Researcher: The target is 4-hydroxy-4-methyl-2-oxoglutarate aldolase from Alteromonadales: MLDILPDLFDQHAQQLQWLPIQWCDFGGVPTFYGEVQTVRCFEDNSRVKEVLAMPGRGRVLLVDGGGSLNRALLGDLIAQSAQDCGWAGVVILGAVRDVHALKGMSLGIKALGACPIKTQRKGIGELDCVLHIEGVAVNSGDYVYADRHGIAISSTAFHIDSEGAIKEW

The starting minibinder is: DIYERILAELERLGAPEEEREEFIRTRGEDAAEMIAELGKRYSLSEEEFERHFRKIVRIVLENYRENQ

Folding the sequences together gives this model.
């Protein structure tokens, strides 16, 4: 799939917020977008595992893991669940593991890095909270647009066709 | 009844009676809420609903077991 962010910013910059973060791409799909669902957690992926078992409907899960690289919040089993449930992608301020397996999935996966150590699951985490990422407030129901450059957030839905053409709602 | 369906699925997954009882006491409401949301917020076929229902129960059971 083509890059989408340069054209989005050239055409709709006033409706987009750039997240100035250097992401690592771990999934098999480098360009993805969808409605956001938010999660906040710290070294505990209980909520991530549970949310990604719900119908994805082309959504993107945005996880604020506090930036921790000490434990992975996503591995191959949870990523497989997300793919099977129809999620477009997962974006994690934190770490992932099973990087070889993740690369083979039809799922967008961005994170800050990789860590081979899984979390404990103590049932901790907050769903649908407002995340504050580099001064950008992100709500469940906003939209994420991602490609190899990184991630943009918008409260506006854009349609991007199979040829990469952008149409506003 | 959502709780009866959760118990039946726990039994199908092989959870012992004591574990089923403790699961319902500690995580039953969470599982029931996720399942209720599944039925309310998503237009699912019976097959899609059953698939997600079973996955939810399994995932919450796995999280419960790791927290023991």
């Amino acid at each position: 799939m083509l890059d989408i962010l340069p054209d989005l910013f050239d055409q709709h910059a006033q409706q987009l917020q750039w997240l100035p973060i250097q992401w690592c791409d771990f999934g098999g799909v480098p360009t993805f977008y969808g409605e956001v669902q938010t999660v906040r957690c710290f070294e505990d992926n209980s909520r991530v595992k549970e949310v990604l078992a719900m119908p994805g409907r082309g959504r993107v899960l945005l996880v604020d893991g506090g930036g921790s690289l000490n434990r992975a919040l996503l591995g191959d089993l949870i990523a497989q669940s997300a793919q099977d449930c129809g999620w477009a992608g997962v974006v994690i301020l934190g770490a992932v593991r099973d990087v070889h397996a993740l690369k083979g999935m039809s799922l967008g996966i961005k994170a800050l890095g990789a860590c081979p150590i899984k979390t404990q699951r103590k049932g901790i985490g907050e769903l649908d909270c407002v995340l504050h990422i580099e001064g950008v407030a992100v709500n469940s129901g906003d939209y994420v647009y991602a490609d190899r450059h990184g991630i943009a957030i918008s409260s506006t839905a854009f349609h991007i066709d199979s040829e990469g053409a952008i149409k506003e709602w | 009844d959502i709780y009866e369906r959760i118990l039946a699925e726990l039994e199908r997954l092989g959870a012992p009676e004591e574990e089923r009882e403790e699961f319902i006491r500690t995580r039953g409401e969470d599982a029931a809420e996720m399942i209720a949301e599944l039925g309310k917020r998503y237009s699912l076929s019976e097959e899609e609903f059953e698939r997600h229902f079973r996955k939810i129960v399994r995932i919450v059971l796995e999280n419960y077991r790791e927290n023991q």

Modeller: Every structure and outcome here is a model's prediction, not an experimental finding.

Researcher: In helix 3, binder I59 rests against target K49 and E50. Assess whether I59->L damages binding.

Modeller: It does; predicted binding suffers badly, and no reliable pose emerges. Leucine is the same size but branches farther from the backbone, so shape probably matters here.

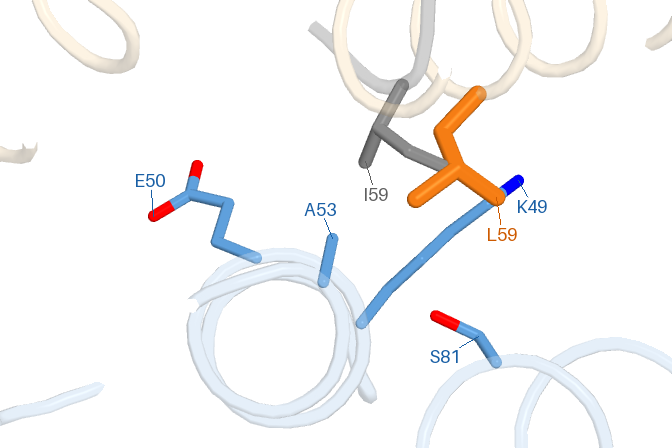
I59->L beside target K49, E50, A53 and S81, with the old side chain gray, the new one orange and target residues blue. Dashes in these pictures mark polar contacts in a single prediction; the description keeps to bonds found in a majority of the models.

Researcher: Binder L38, in helix 2, lies against target M54 and P55. Does L38->N leave binding unchanged?

Modeller: No, predicted binding falls sharply, with no dependable docking. A polar amide likely makes a poor partner for those nonpolar side chains.

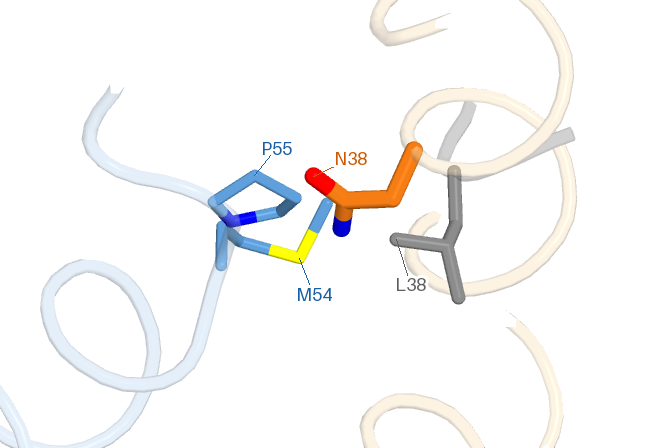
L38->N laid onto the parent's pose, with target M54 and P55.

Researcher: In helix 3, binder H52 hydrogen-bonds to the target's A53 backbone and touches P55 and C85. Is H52->Y deleterious?

Modeller: No, it is predicted to be advantageous. Y52 gives up the hydrogen bond and lies against M54 and P55, where a larger ring may cover the nonpolar surface better. Salt bridges also rearrange: binder D30 pairs with target R47 and binder R41 with target D128, while binder R27 leaves target E50. This design becomes the parent sequence.

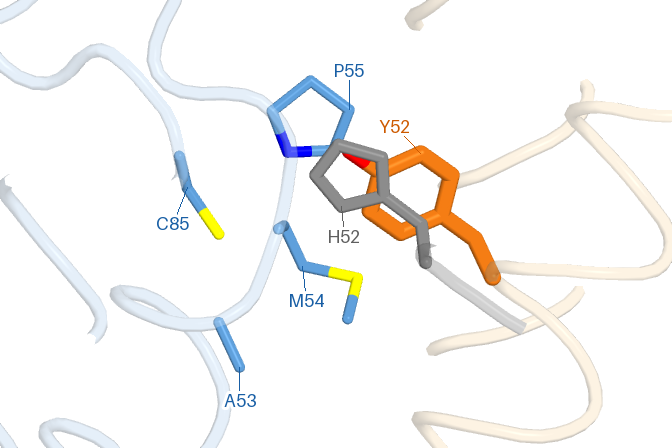
H52->Y with target A53, M54, P55 and C85.

Researcher: Binder K55, in helix 3, touches target A53 and hydrogen-bonds to its backbone. Assess whether K55->I damages binding.

Modeller: It does; computed binding is far weaker, and the pose is uncertain. Isoleucine lacks lysine's reach and hydrogen-bonding tip, either of which may matter.

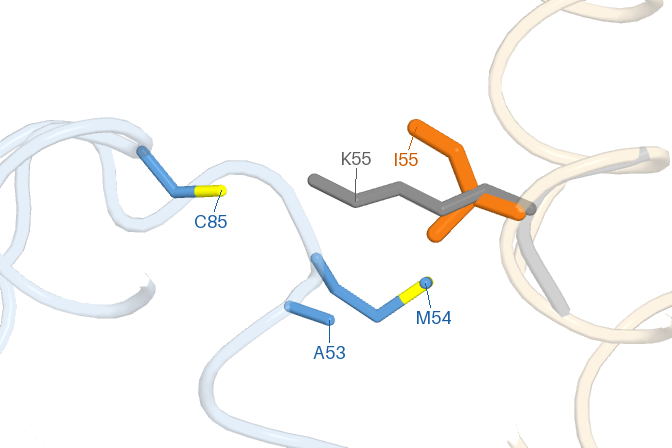
K55->I laid onto the parent's pose, with target A53, M54 and C85.

Researcher: Binder E62, in helix 3, forms a salt bridge with target K49. Does E62->R leave binding unchanged?

Modeller: No, predicted binding drops steeply, leaving no trustworthy pose. Reversing the charge presumably turns attraction to K49 into repulsion.

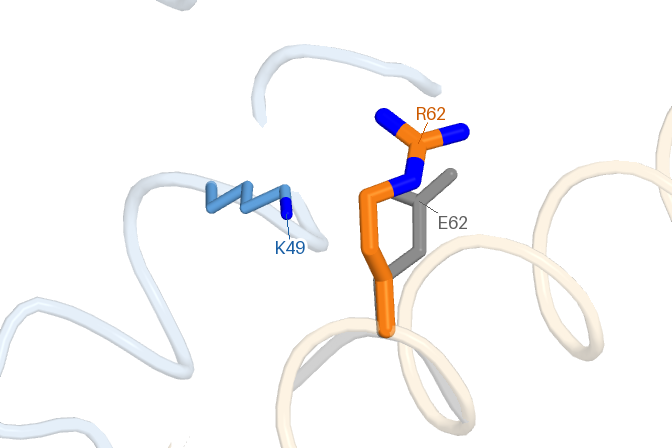
E62->R laid onto the parent's pose, with target K49.

Researcher: In helix 2, binder R27 now hydrogen-bonds to the backbone of target R121. Is R27->E deleterious?

Modeller: Yes, strongly so in the prediction, which finds no convincing complex. Glutamate cannot donate that bond, and it may be repelled by target E50, the arginine's earlier partner.

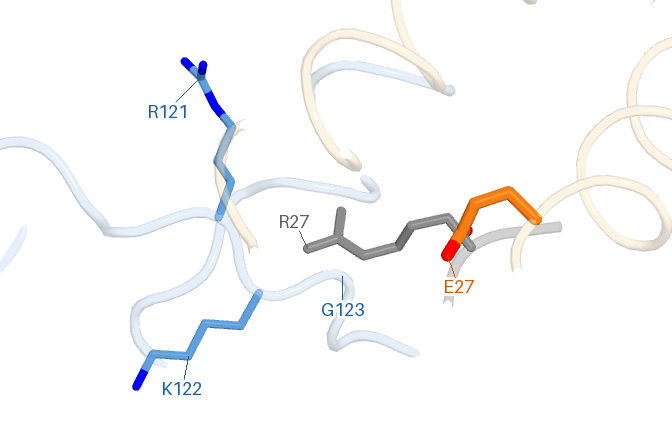
R27->E with target R121, K122 and G123.

Researcher: Binder D30, in helix 2, has its salt bridge with target R47. Assess whether D30->E damages binding.

Modeller: It does; modelled binding suffers. E30 loses the bridge and sits near target E50, so the extra length seems to carry the charge toward another acid. Binder K55 also loses its hydrogen bond to target A53.

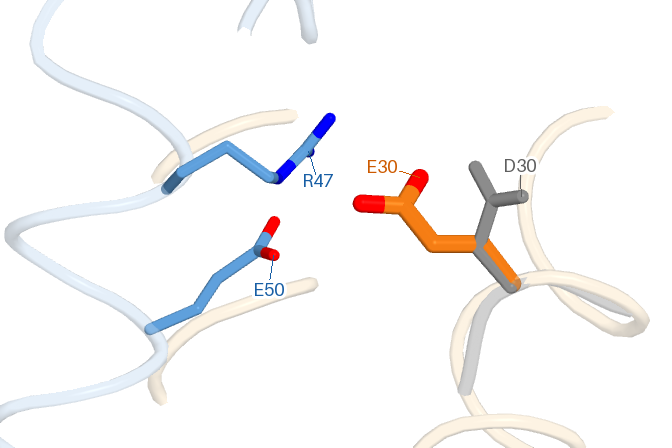
D30->E with target R47 and E50, the old binder laid onto the new pose.

Researcher: Binder K40, in helix 2, has no lasting target contact, while V60, in helix 3, touches target E50. Do K40->E and V60->Y together leave binding unchanged?

Modeller: No, predicted binding goes up greatly. Y60 still lies against E50, and E40 makes no stable contact. Binder R27 regains its bridge to E50, while binder D30 and R41 lose theirs to target R47 and D128. The ring may fill more space, and the glutamate may suit the target's nearby arginines, but neither swap can be credited alone. Both enter the parent sequence.

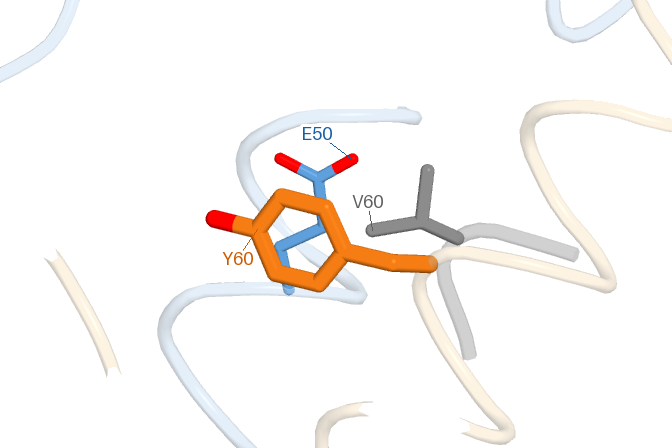
V60->Y with target E50.

Researcher: In the binder's loop, Y42 touches target M54, P55, R57 and R59, hydrogen-bonding to R59 and, through its backbone, to R57. Is Y42->Q deleterious?

Modeller: Yes, the predicted loss is large. Q42 keeps no lasting hold on the target, and binder R27 loses its bridge to target E50. Glutamine can hydrogen-bond, but probably cannot replace a broad ring lying across this loop.

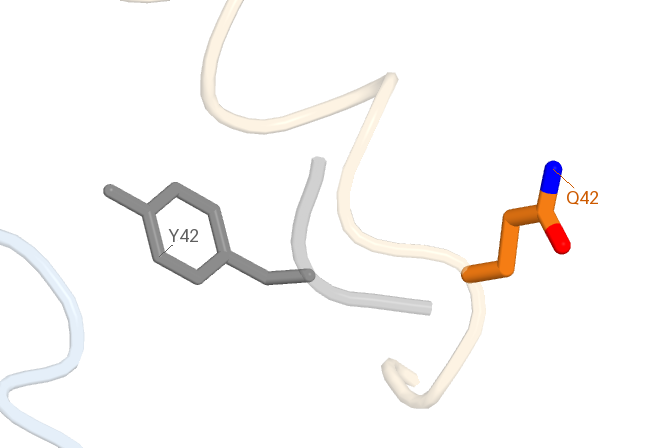
Y42->Q, the old binder laid onto the new pose, with no target residue close enough to draw.

Researcher: Binder I59 still rests against target K49 and E50. Assess whether I59->V damages binding.

Modeller: It doesn't; predicted binding improves greatly. V59 touches the same residues, so the contacts don't explain the gain. Unlike leucine, valine keeps isoleucine's branch next to the backbone, and being smaller may let the helix settle more comfortably. V59 joins the parent sequence.

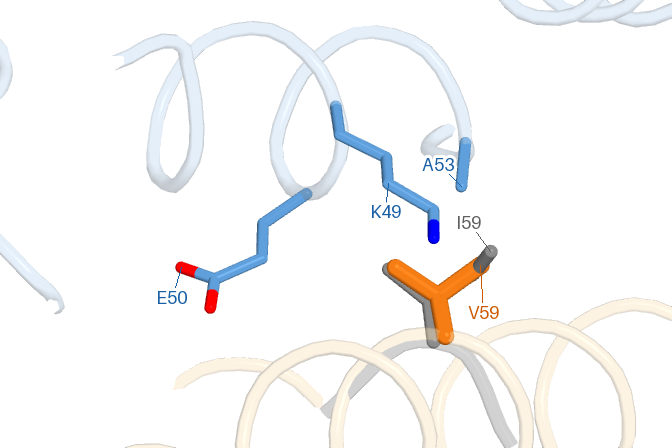
I59->V with target K49, E50 and A53.

Researcher: Binder Y52 now covers target M54, P55 and C85. Does Y52->E leave binding unchanged?

Modeller: No, computed binding falls a long way, with no settled pose. Histidine and tyrosine both offer a ring to this largely nonpolar patch, whereas a charged glutamate is probably costly to bury there.

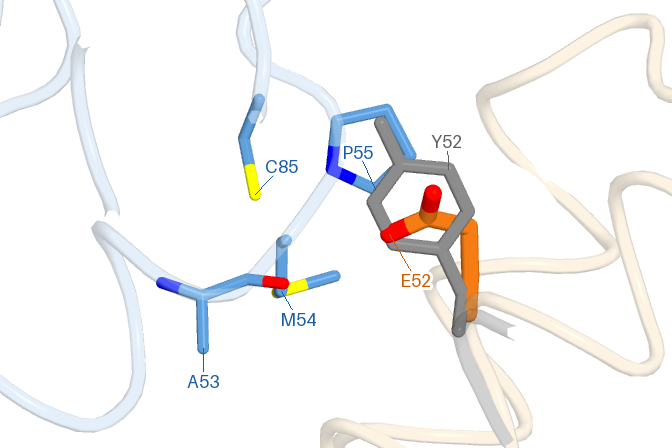
Y52->E with target A53, M54, P55 and C85.

Researcher: Binder R27 forms a salt bridge with target E50, though it sits near the like-charged target R47. Is R27->F deleterious?

Modeller: Yes, it is predicted to be deleterious. F27 finds no regular partner, and a new hydrogen bond from binder Y60 to E50 apparently does not compensate. Together with the glutamate result, this suggests that a positive hydrogen-bond donor suits the position despite R47.

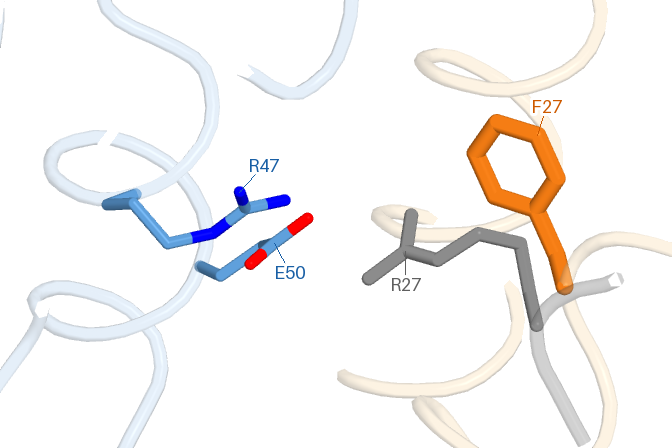
R27->F with target R47 and E50.

Researcher: In helix 3, binder N63 hydrogen-bonds to target E50 and the backbone of S46. Assess whether N63->R damages binding.

Modeller: It does; predicted binding suffers severely. The binder shifts, R63 ends up against target G67, and binder R27's bridge to E50 disappears. Arginine could in principle pair with E50, but is probably too long for the space where asparagine makes its bonds.

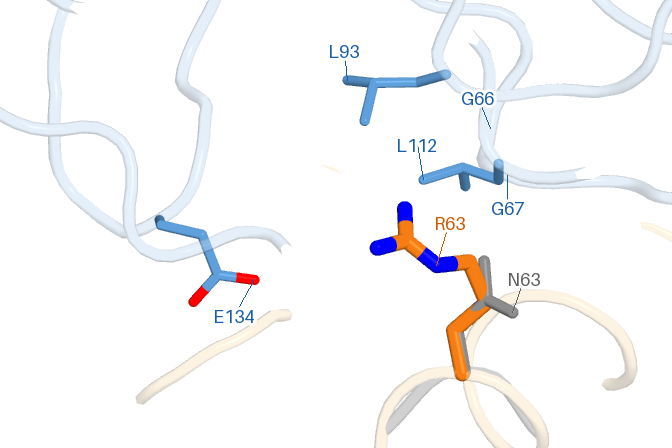
N63->R with target G66, G67, L93, L112 and E134, the old binder laid onto the new pose.

Researcher: Binder L38 lies against target M54 and P55, and binder Y60 against target E50. Do L38->K and Y60->L together leave binding unchanged?

Modeller: No, modelled binding goes far down, and no credible pose remains. A charge beside M54 and P55 is a plausible cause, given the asparagine result, but losing the ring at 60 could also contribute.

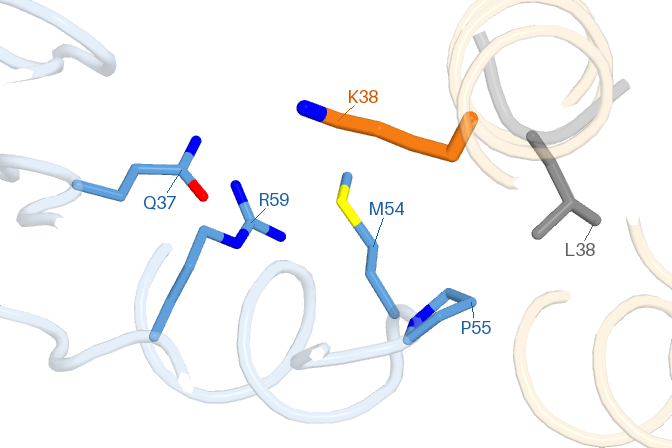
L38->K with target Q37, M54, P55 and R59.

Researcher: Binder I56, in helix 3, presses on target M54. Is I56->A deleterious?

Modeller: Yes, the model predicts much weaker binding. A56 only grazes M54, and binder E37 loses touch with it too. Alanine likely leaves a gap in the packing around the methionine.

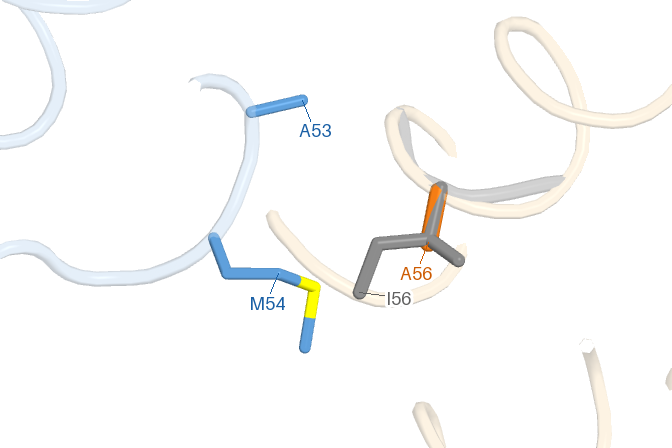
I56->A with target A53 and M54.

Researcher: Binder M34, in helix 2, also touches target M54. Assess whether M34->F damages binding.

Modeller: It does; predicted binding is far poorer. F34 reaches target E50, V51, M54 and L127, and binder Y60 gains a hydrogen bond to E50, but binder R27 loses its bridge there. Despite the broader contact, the rigid ring may crowd a spot that flexible methionine fits.

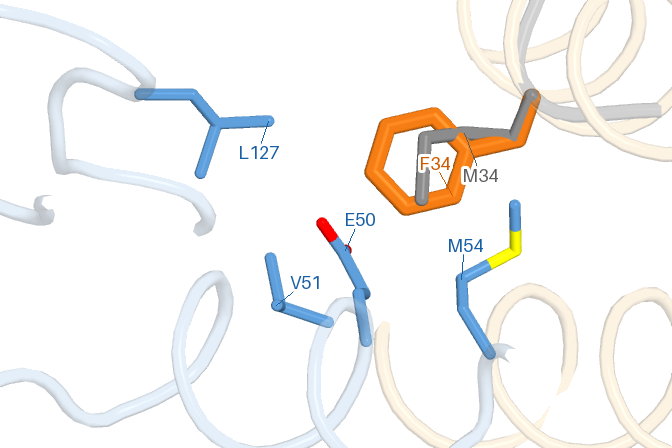
M34->F with target E50, V51, M54 and L127.

Researcher: Binder L38 sits on target M54 and P55, while E66, in helix 3, lies against target R121 and forms a salt bridge with it. Do L38->V and E66->L together leave binding unchanged?

Modeller: No, predicted binding drops heavily, without a well-defined pose. Valine may be too short to reach its partners, and leucine cannot form the salt bridge. Either or both could be responsible.

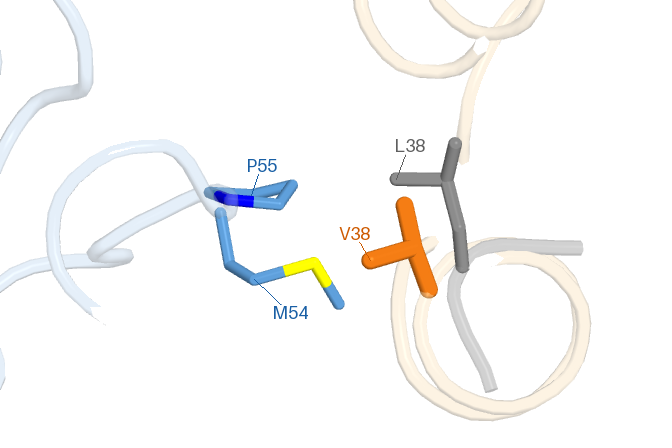
L38->V laid onto the parent's pose, with target M54 and P55.

Researcher: Which design is best overall?

Modeller: The one carrying K40->E, H52->Y, I59->V and V60->Y. It is predicted to bind far better than the start, with a confidently modelled interface.

Its sequence is: DIYERILAELERLGAPEEEREEFIRTRGEDAAEMIAELGERYSLSEEEFERYFRKIVRVYLENYRENQ

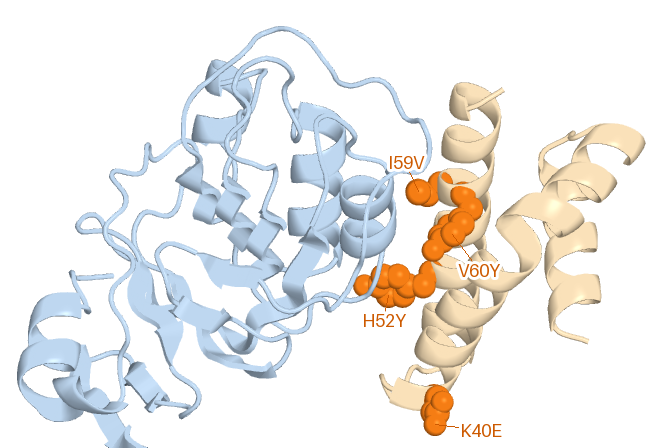
The final complex, with the target pale blue, the binder pale orange and side chains that differ from the start as orange spheres.

Researcher: What does this target want from a binder?

Modeller: The predictions favor close nonpolar packing around target M54 and P55. The binder supplies it with flexible methionine at 34, leucine at 38, isoleucine at 56 and tyrosines at 42 and 52, with Y42 also hydrogen-bonding to the target's loop.

Along the target helix bearing K49 and E50, they favor a compact valine at binder position 59. Tyrosine at 60 also appears in the best design, though its benefit is seen only alongside glutamate at 40.

Around this core, they favor matched polar partners: binder R27 for target E50, E62 for target K49, a short N63 for target S46 and E50, and a long K55 by target A53 and S81. Binder E66 pairs with target R121, but is never changed alone.

The predictions argue against polar or charged replacements at binder positions 38, 42 and 52, charge reversals at 27 and 62, nonpolar replacements at 27 and 55, a gap at 56, and extra bulk at 34 or 63. Even conservative swaps, such as leucine at 59 or glutamate at 30, are expected to weaken binding.